Minibinder design against UPF0102 protein A2994_02360

This site on UPF0102 protein A2994_02360 poses a mixed chemical problem. A strand offers backbone hydrogen bonds, but its side chains include both charged arginines and bulky aromatic rings, and beside it lies a helical surface rich in aliphatic groups. A binder has to meet all of these on one face.

Target sequence: MREAALGQSGEIVAGKLLAALGFIILERNFVCPLGEIDIIAERMGVRYFIEVKTRAGLSFGWPGEAVTYDKQRRLRRLADYHIVAARHPGPVDFGVVEVIYRPADRRYQAWLIDHAF

Starting binder sequence: MSETVEETIQDYLVKLPNPDGDSEVEVRVTIRRRRFKDDPDRPPYYSMDLEQENDPESIEEFRRVMLQALERLR

The predicted pose of the binder on its target:
């Protein structure tokens, strides 16, 4: 229950960070037979496929610690599926947003790793 | 983790109604860009921080305040 609600607000925070950085959100929670993509956005003609990771507590180290090779491969296949269906012939890229929920510190943080893989 | 150089690119307050009606609740919103000193070709990281300026009375208040602040971001 709380984790699902935390994940929903995490995707809202991620979307707001992306918008502030000049991205236009095209889709959220894209689902197809190959899996799902949290956010699909576009900036300056480049279509980004973005994973949102949400967690609670203090973070040690920089965000973007390991998207596994298997996860990267899955996201690339999902992006290919979406590109064909959407008829987007232009360039693509991948991003990760890590959202950190820290109510004890009165903080809610998001980090974008541009060009994540 | 490599040492970073940090720049603030946005920093503002979102003012929200207090549910109790007396004073406003304020949330500071800060967007920063961080680059790695050792690798200037590495893409920068960007962050957004939302901080409630007063101590919330509960986790549920903090959550409500954050959701309200998200509706009012610039």

The 74-residue starting minibinder pairs its third strand with the target strand from Arg106 to Leu112, and sets its helix against target Ile12, Val13 and Tyr108. All structures and binding effects here are inferred by computation, and none has been observed experimentally. Each round makes one or more swaps in the incumbent, the best design so far, and is judged against it.

Round 1. Swapping Arg34 to Phe, in the binder's second strand, is predicted to boost binding. The arginine lies against target Trp62 and Trp111, while the phenylalanine keeps only Trp111. An uncharged ring may simply suit this aromatic patch better. Binder Met48 also shifts from target Lys16 to Val13. Phe34 is carried forward.

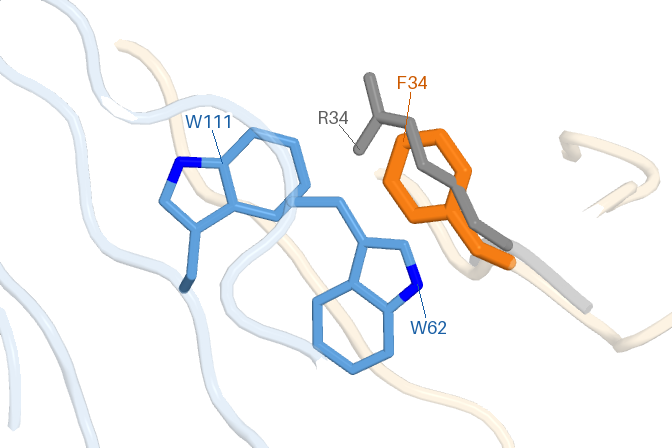
Binder Arg34 to Phe, with the old side chain in gray, the new one in orange, and target Trp62 and Trp111 in blue. Each close-up shows one of several predicted models, with close polar atoms joined by dashes; the discussion ignores those that don't recur across predictions.

Round 2. With Met48 to Leu in the third strand and Phe62 to Leu in the helix, computed binding goes down. Leu48 retains target Leu17 and the backbone hydrogen bond to Ala110 but loses Val13, and Leu62 loses target Arg107. Both leucines have less reach than the residues they replace, so either could be responsible. The incumbent stays.

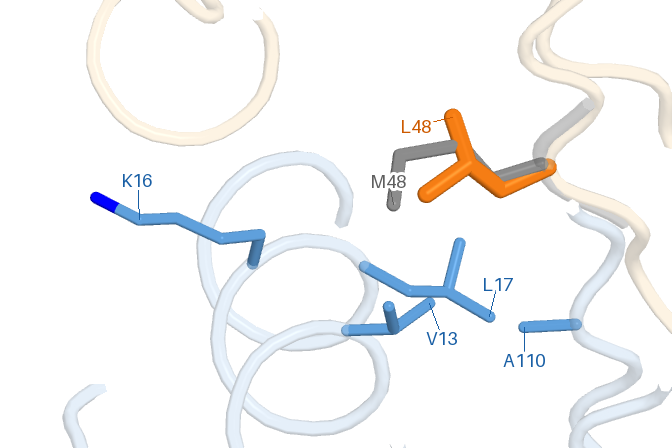
Binder Met48 to Leu beside target Val13, Lys16, Leu17 and Ala110.

Round 3. Leu50 to Ile, in the third strand, is predicted to diminish binding. The backbone bond to target Tyr108 survives, and Ile50 now touches target Val13, while binder Met48 moves from Val13 to Lys16. Branching next to the backbone may disturb the neighboring packing more than it helps. Leu50 remains.

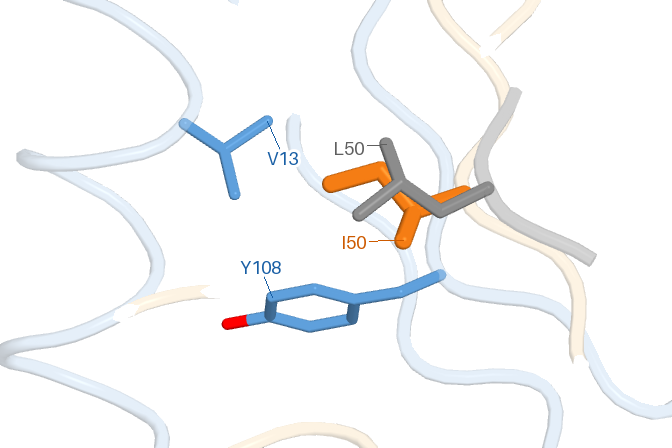
Binder Leu50 to Ile with target Val13 and Tyr108.

Round 4. The helix takes Phe62 to Asn, and computed binding goes down. The phenyl ring rests against target Tyr101, Pro103, Arg106 and Arg107. Asparagine hydrogen-bonds to Tyr101 and still meets Arg106, but a small amide apparently cannot replace that broad surface. The swap is dropped.

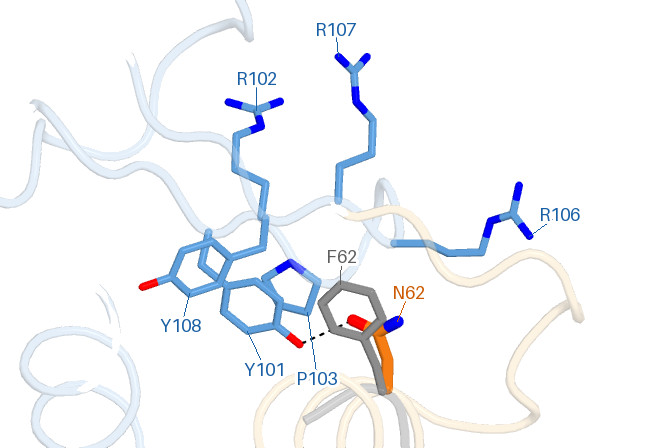
Binder Phe62 to Asn among target Tyr101, Pro103, Arg106 and Arg107.

Round 5. Arg42 to Leu in a loop and Gln52 to Trp in the third strand are together predicted to diminish binding. Position 42 has no lasting target contact in either form. Trp52 keeps the backbone bond to target Arg106, and its ring finds no partner. Binder Glu51 even gains a salt bridge to target Arg107, so the contacts leave the loss unexplained. Neither swap is kept.

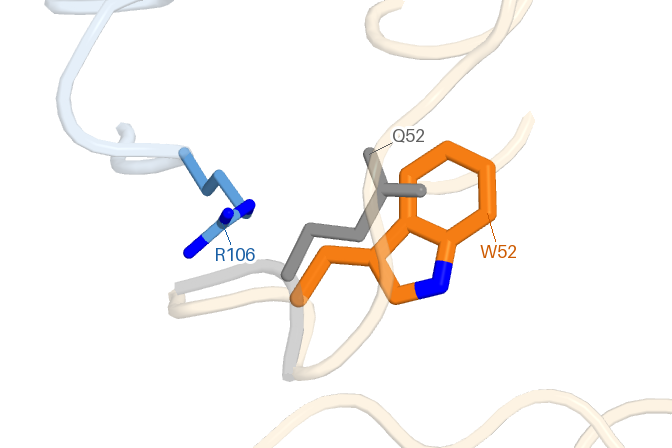
Binder Gln52 to Trp next to target Arg106.

Round 6. On swapping Met48 to Phe, computed binding goes down sharply. The ring keeps methionine's contacts with target Val13 and Leu17 and adds packing against Ala110, with the backbone bond intact. A plausible reading is that this space accepts a flexible, unbranched chain more easily than a rigid ring. Met48 stays.

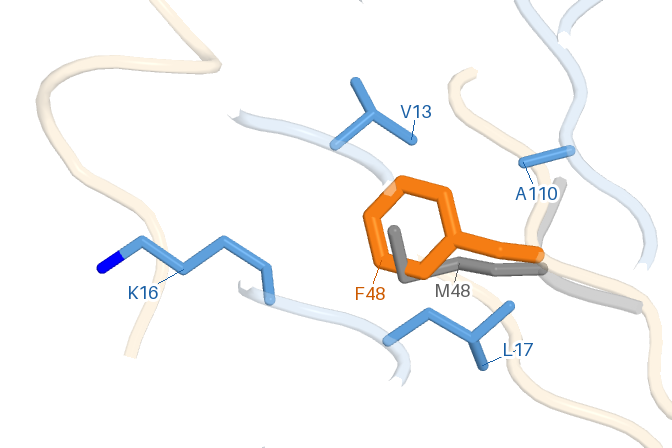
Binder Met48 to Phe with target Val13, Lys16, Leu17 and Ala110.

Round 7. Asp55 to Ser, in the loop after the third strand, leaves computed binding about level. The salt bridge to target Arg106 gives way to a glancing contact, while binder Glu51 gains one to target Arg107. The lost charge pair may be worth little, or the new one may offset it. The incumbent keeps Asp55.

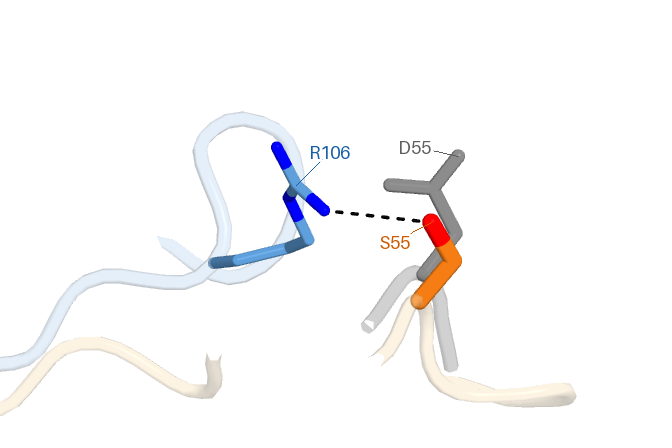
Binder Asp55 to Ser near target Arg106.

Round 8. Combining Gln52 to Phe with Met66 to Gly in the helix is predicted to diminish binding greatly. Phe52 reaches target Tyr108 but loses the backbone bond to Arg106, and Gly66 gives up methionine's contact with Tyr108. Binder Phe62 also leaves target Tyr101 and Pro103, and the salt bridge from binder Asp55 breaks. Frayed strand pairing and a helix loosened by glycine could both contribute. Both swaps are discarded.

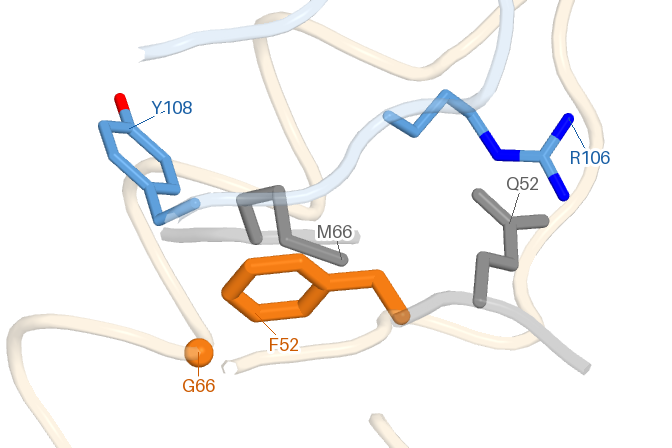
Binder Gln52 to Phe and Met66 to Gly with target Arg106 and Tyr108.

Round 9. After Tyr45 to Ala, early in the third strand, computed binding is essentially unchanged. Tyrosine covers target Trp62, Trp111 and Ile113, whereas alanine only grazes Trp62 and Leu112. Binder Met1 and Thr4 settle against Trp62, perhaps making up for the missing ring. Tyr45 is retained.

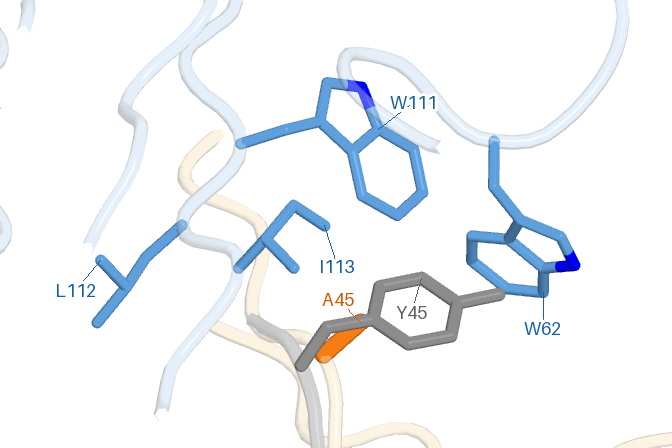
Binder Tyr45 to Ala beside target Trp62, Trp111, Leu112 and Ile113.

Round 10. With Arg63 to His in the helix, computed binding goes up. Arginine only brushes target Ala5 and Tyr101. Histidine nestles against target Met1, Leu6 and Tyr108 and hydrogen-bonds to that tyrosine, which binder Phe62 now touches too. A compact polar ring seems well matched to a nonpolar patch that also offers a hydrogen-bond partner. His63 joins Phe34 in the incumbent.

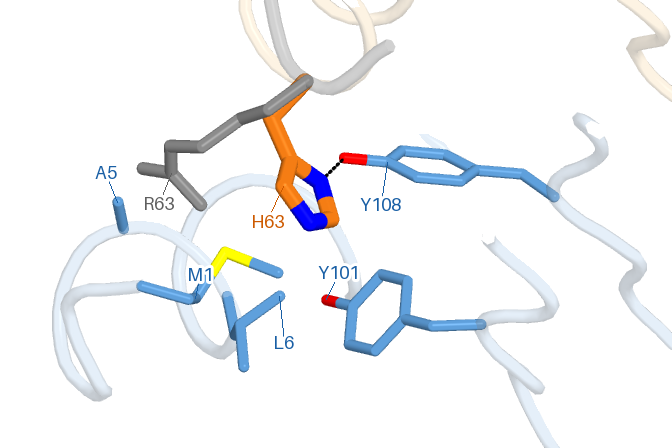
Binder Arg63 to His among target Met1, Ala5, Leu6, Tyr101 and Tyr108.

Round 11. Glu51 to Asp in the third strand, made with Asp55 to Ala, is predicted to diminish binding. The shorter Asp51 still touches target Arg107 but loses glutamate's salt bridges to Arg106 and Arg107. Ala55 loses its link to Arg106, as do binder Gln52 and Pro56. This broad release of the arginines probably explains the drop, though it cannot be assigned to either swap. The incumbent stands.

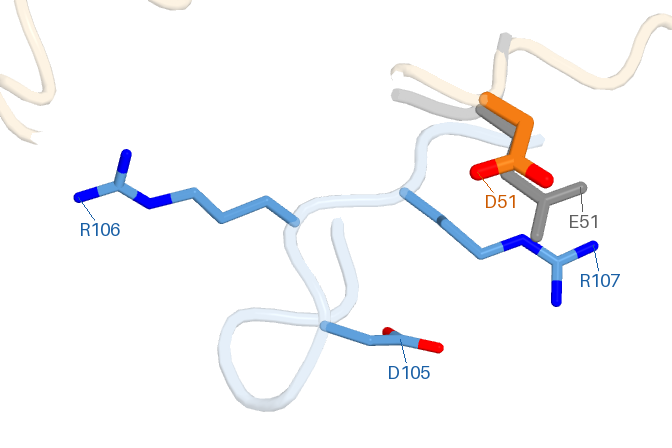
Binder Glu51 to Asp with target Asp105, Arg106 and Arg107.

Round 12. The swaps are Phe34 to Trp and, in the helix, Leu67 to Val; computed binding goes down. Trp34 adds target Trp62 to the Trp111 contact, while the smaller Val67 withdraws from target Ser9. Binder His63 loses its packing and hydrogen bond with target Tyr108, which may outweigh the gains around Trp62. Neither swap is isolated here, and neither is kept.

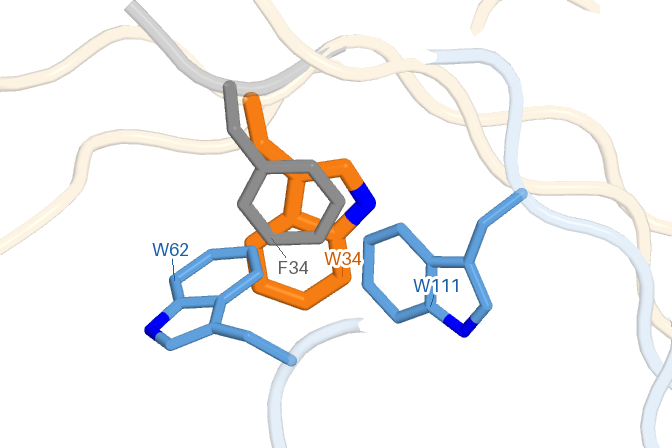
Binder Phe34 to Trp beside target Trp62 and Trp111.

Round 13. Phe62 to Ile sends computed binding down steeply. The ring spans target Pro103, Arg106, Arg107 and Tyr108, whereas isoleucine meets only Tyr101. Since polar asparagine also fares poorly, the position seems to favor a broad, flat side chain, with hydrophobicity alone not enough. Phe62 stays.

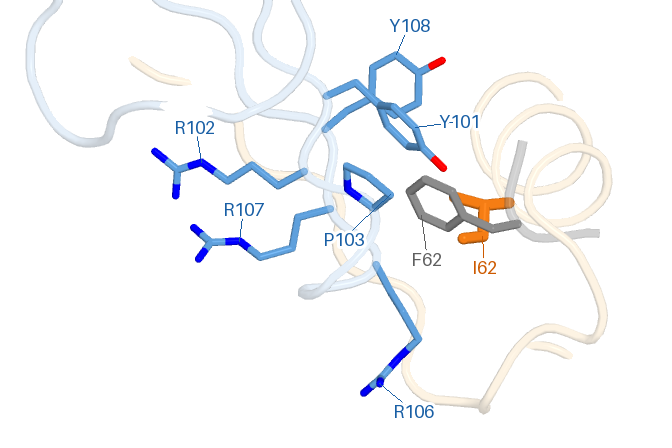
Binder Phe62 to Ile among target Tyr101, Pro103, Arg106, Arg107 and Tyr108.

Round 14. Arg32 to Lys in the second strand and Ser47 to Arg in the third are jointly predicted to boost binding. Position 32 makes no stable target contact before or after. Arg47 keeps serine's contact with target Trp111 and extends to Gln109, while binder Phe34 leaves Trp111. Arginine's long chain and flat cationic tip can lie favorably against a tryptophan, but the credit belongs to the pair. Both enter the incumbent.

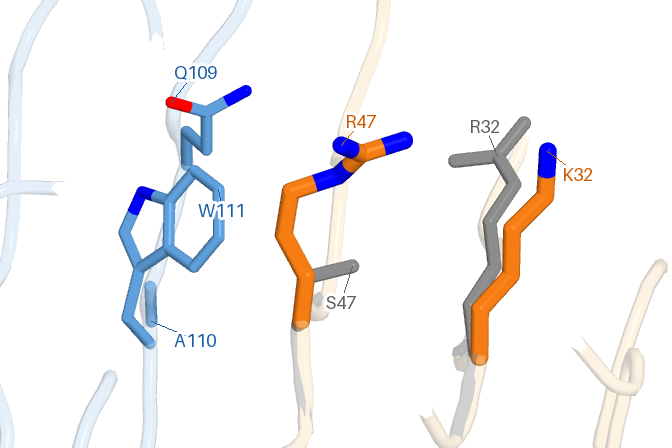
Binder Ser47 to Arg and Arg32 to Lys with target Gln109, Ala110 and Trp111.

Round 15. With Leu50 to Ile and Leu67 to Gln, computed binding holds roughly steady. Ile50 keeps the backbone bond to target Tyr108, and Gln67 turns a faint contact with target Ser9 into a hydrogen bond. Binder Met48 regains target Val13. Given round 3, a cost and a benefit may be cancelling. The incumbent is unchanged.

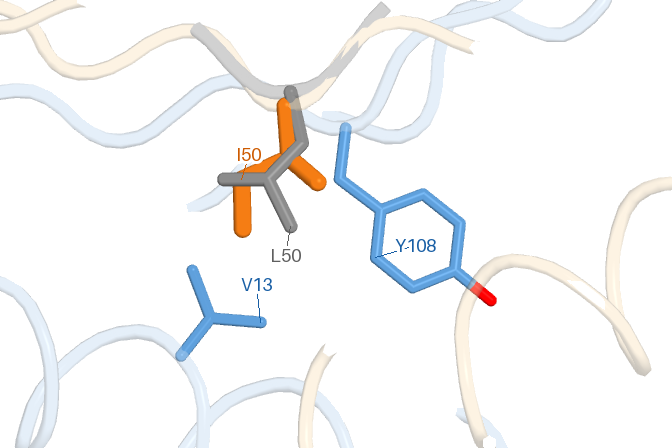
Binder Leu50 to Ile near target Val13 and Tyr108.

Round 16. Asp55 to Glu makes no appreciable difference to computed binding. Either acid forms the salt bridge to target Arg106, suggesting that the loop accommodates the extra methylene. As with serine, the position appears tolerant. Asp55 remains.

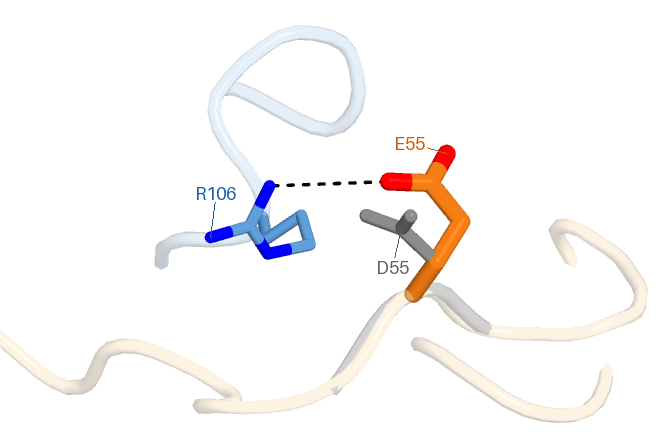
Binder Asp55 to Glu next to target Arg106.

Round 17. Leu50 to Ile, made alone in the present incumbent, is predicted to diminish binding greatly. Ile50 keeps its backbone bond and touches target Val13, but binder Phe62 loses target Tyr108, binder His63 loses its hydrogen bond to the same residue, and binder Ile59 leaves target Pro103. The altered branching may unseat the helix. Round 15 differs only by Gln67, which therefore appears to compensate for Ile50, possibly through its bond to target Ser9. Leu50 is kept.

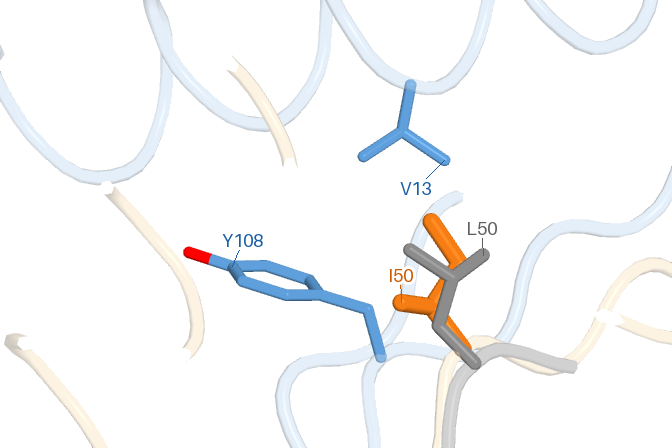
Binder Leu50 to Ile alongside target Val13 and Tyr108.

The best design overall is the incumbent from round 14, carrying Arg32 to Lys, Arg34 to Phe, Ser47 to Arg and Arg63 to His. Its computed binding is far better than that of the starting design, and its interface is modelled with confidence.

Final binder sequence: MSETVEETIQDYLVKLPNPDGDSEVEVRVTIKRFRFKDDPDRPPYYRMDLEQENDPESIEEFHRVMLQALERLR

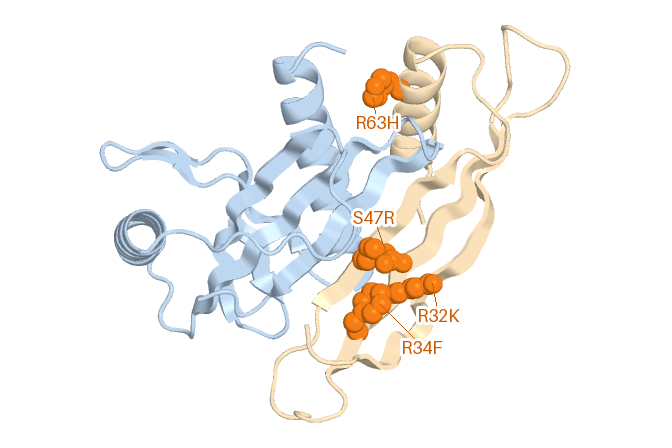
The whole final complex, with the target in pale blue, the binder in pale orange and the side chains that differ from the start as orange spheres.

The predictions favor a binder built on strand pairing, with the backbones of binder Tyr46, Met48, Leu50 and Gln52 bonded to target Leu112, Ala110, Tyr108 and Arg106, respectively. Along that binder strand they favor flexible methionine at 48, facing target Leu17, and leucine at 50. The best design also keeps acids at 49 and 51 against target Arg107, and places arginine at 47, tested only together with Lys32, against target Trp111. Nearby, phenylalanine is preferred to arginine at binder position 34, although its direct contact does not persist.

On the binder helix, the predictions favor enclosing target Tyr108 with a broad aromatic ring at 62 and a compact hydrogen-bonding ring at 63, alongside the retained nonpolar Met66 and Leu70. Binder positions 45 and 55 tolerate the single swaps tried. The changes to avoid are phenylalanine at 48, smaller nonaromatic residues at 62 and uncompensated isoleucine at 50. Paired swaps also argue, less directly, against bulky rings at 52, glycine at 66 and trimming the acids at 51 and 55 together.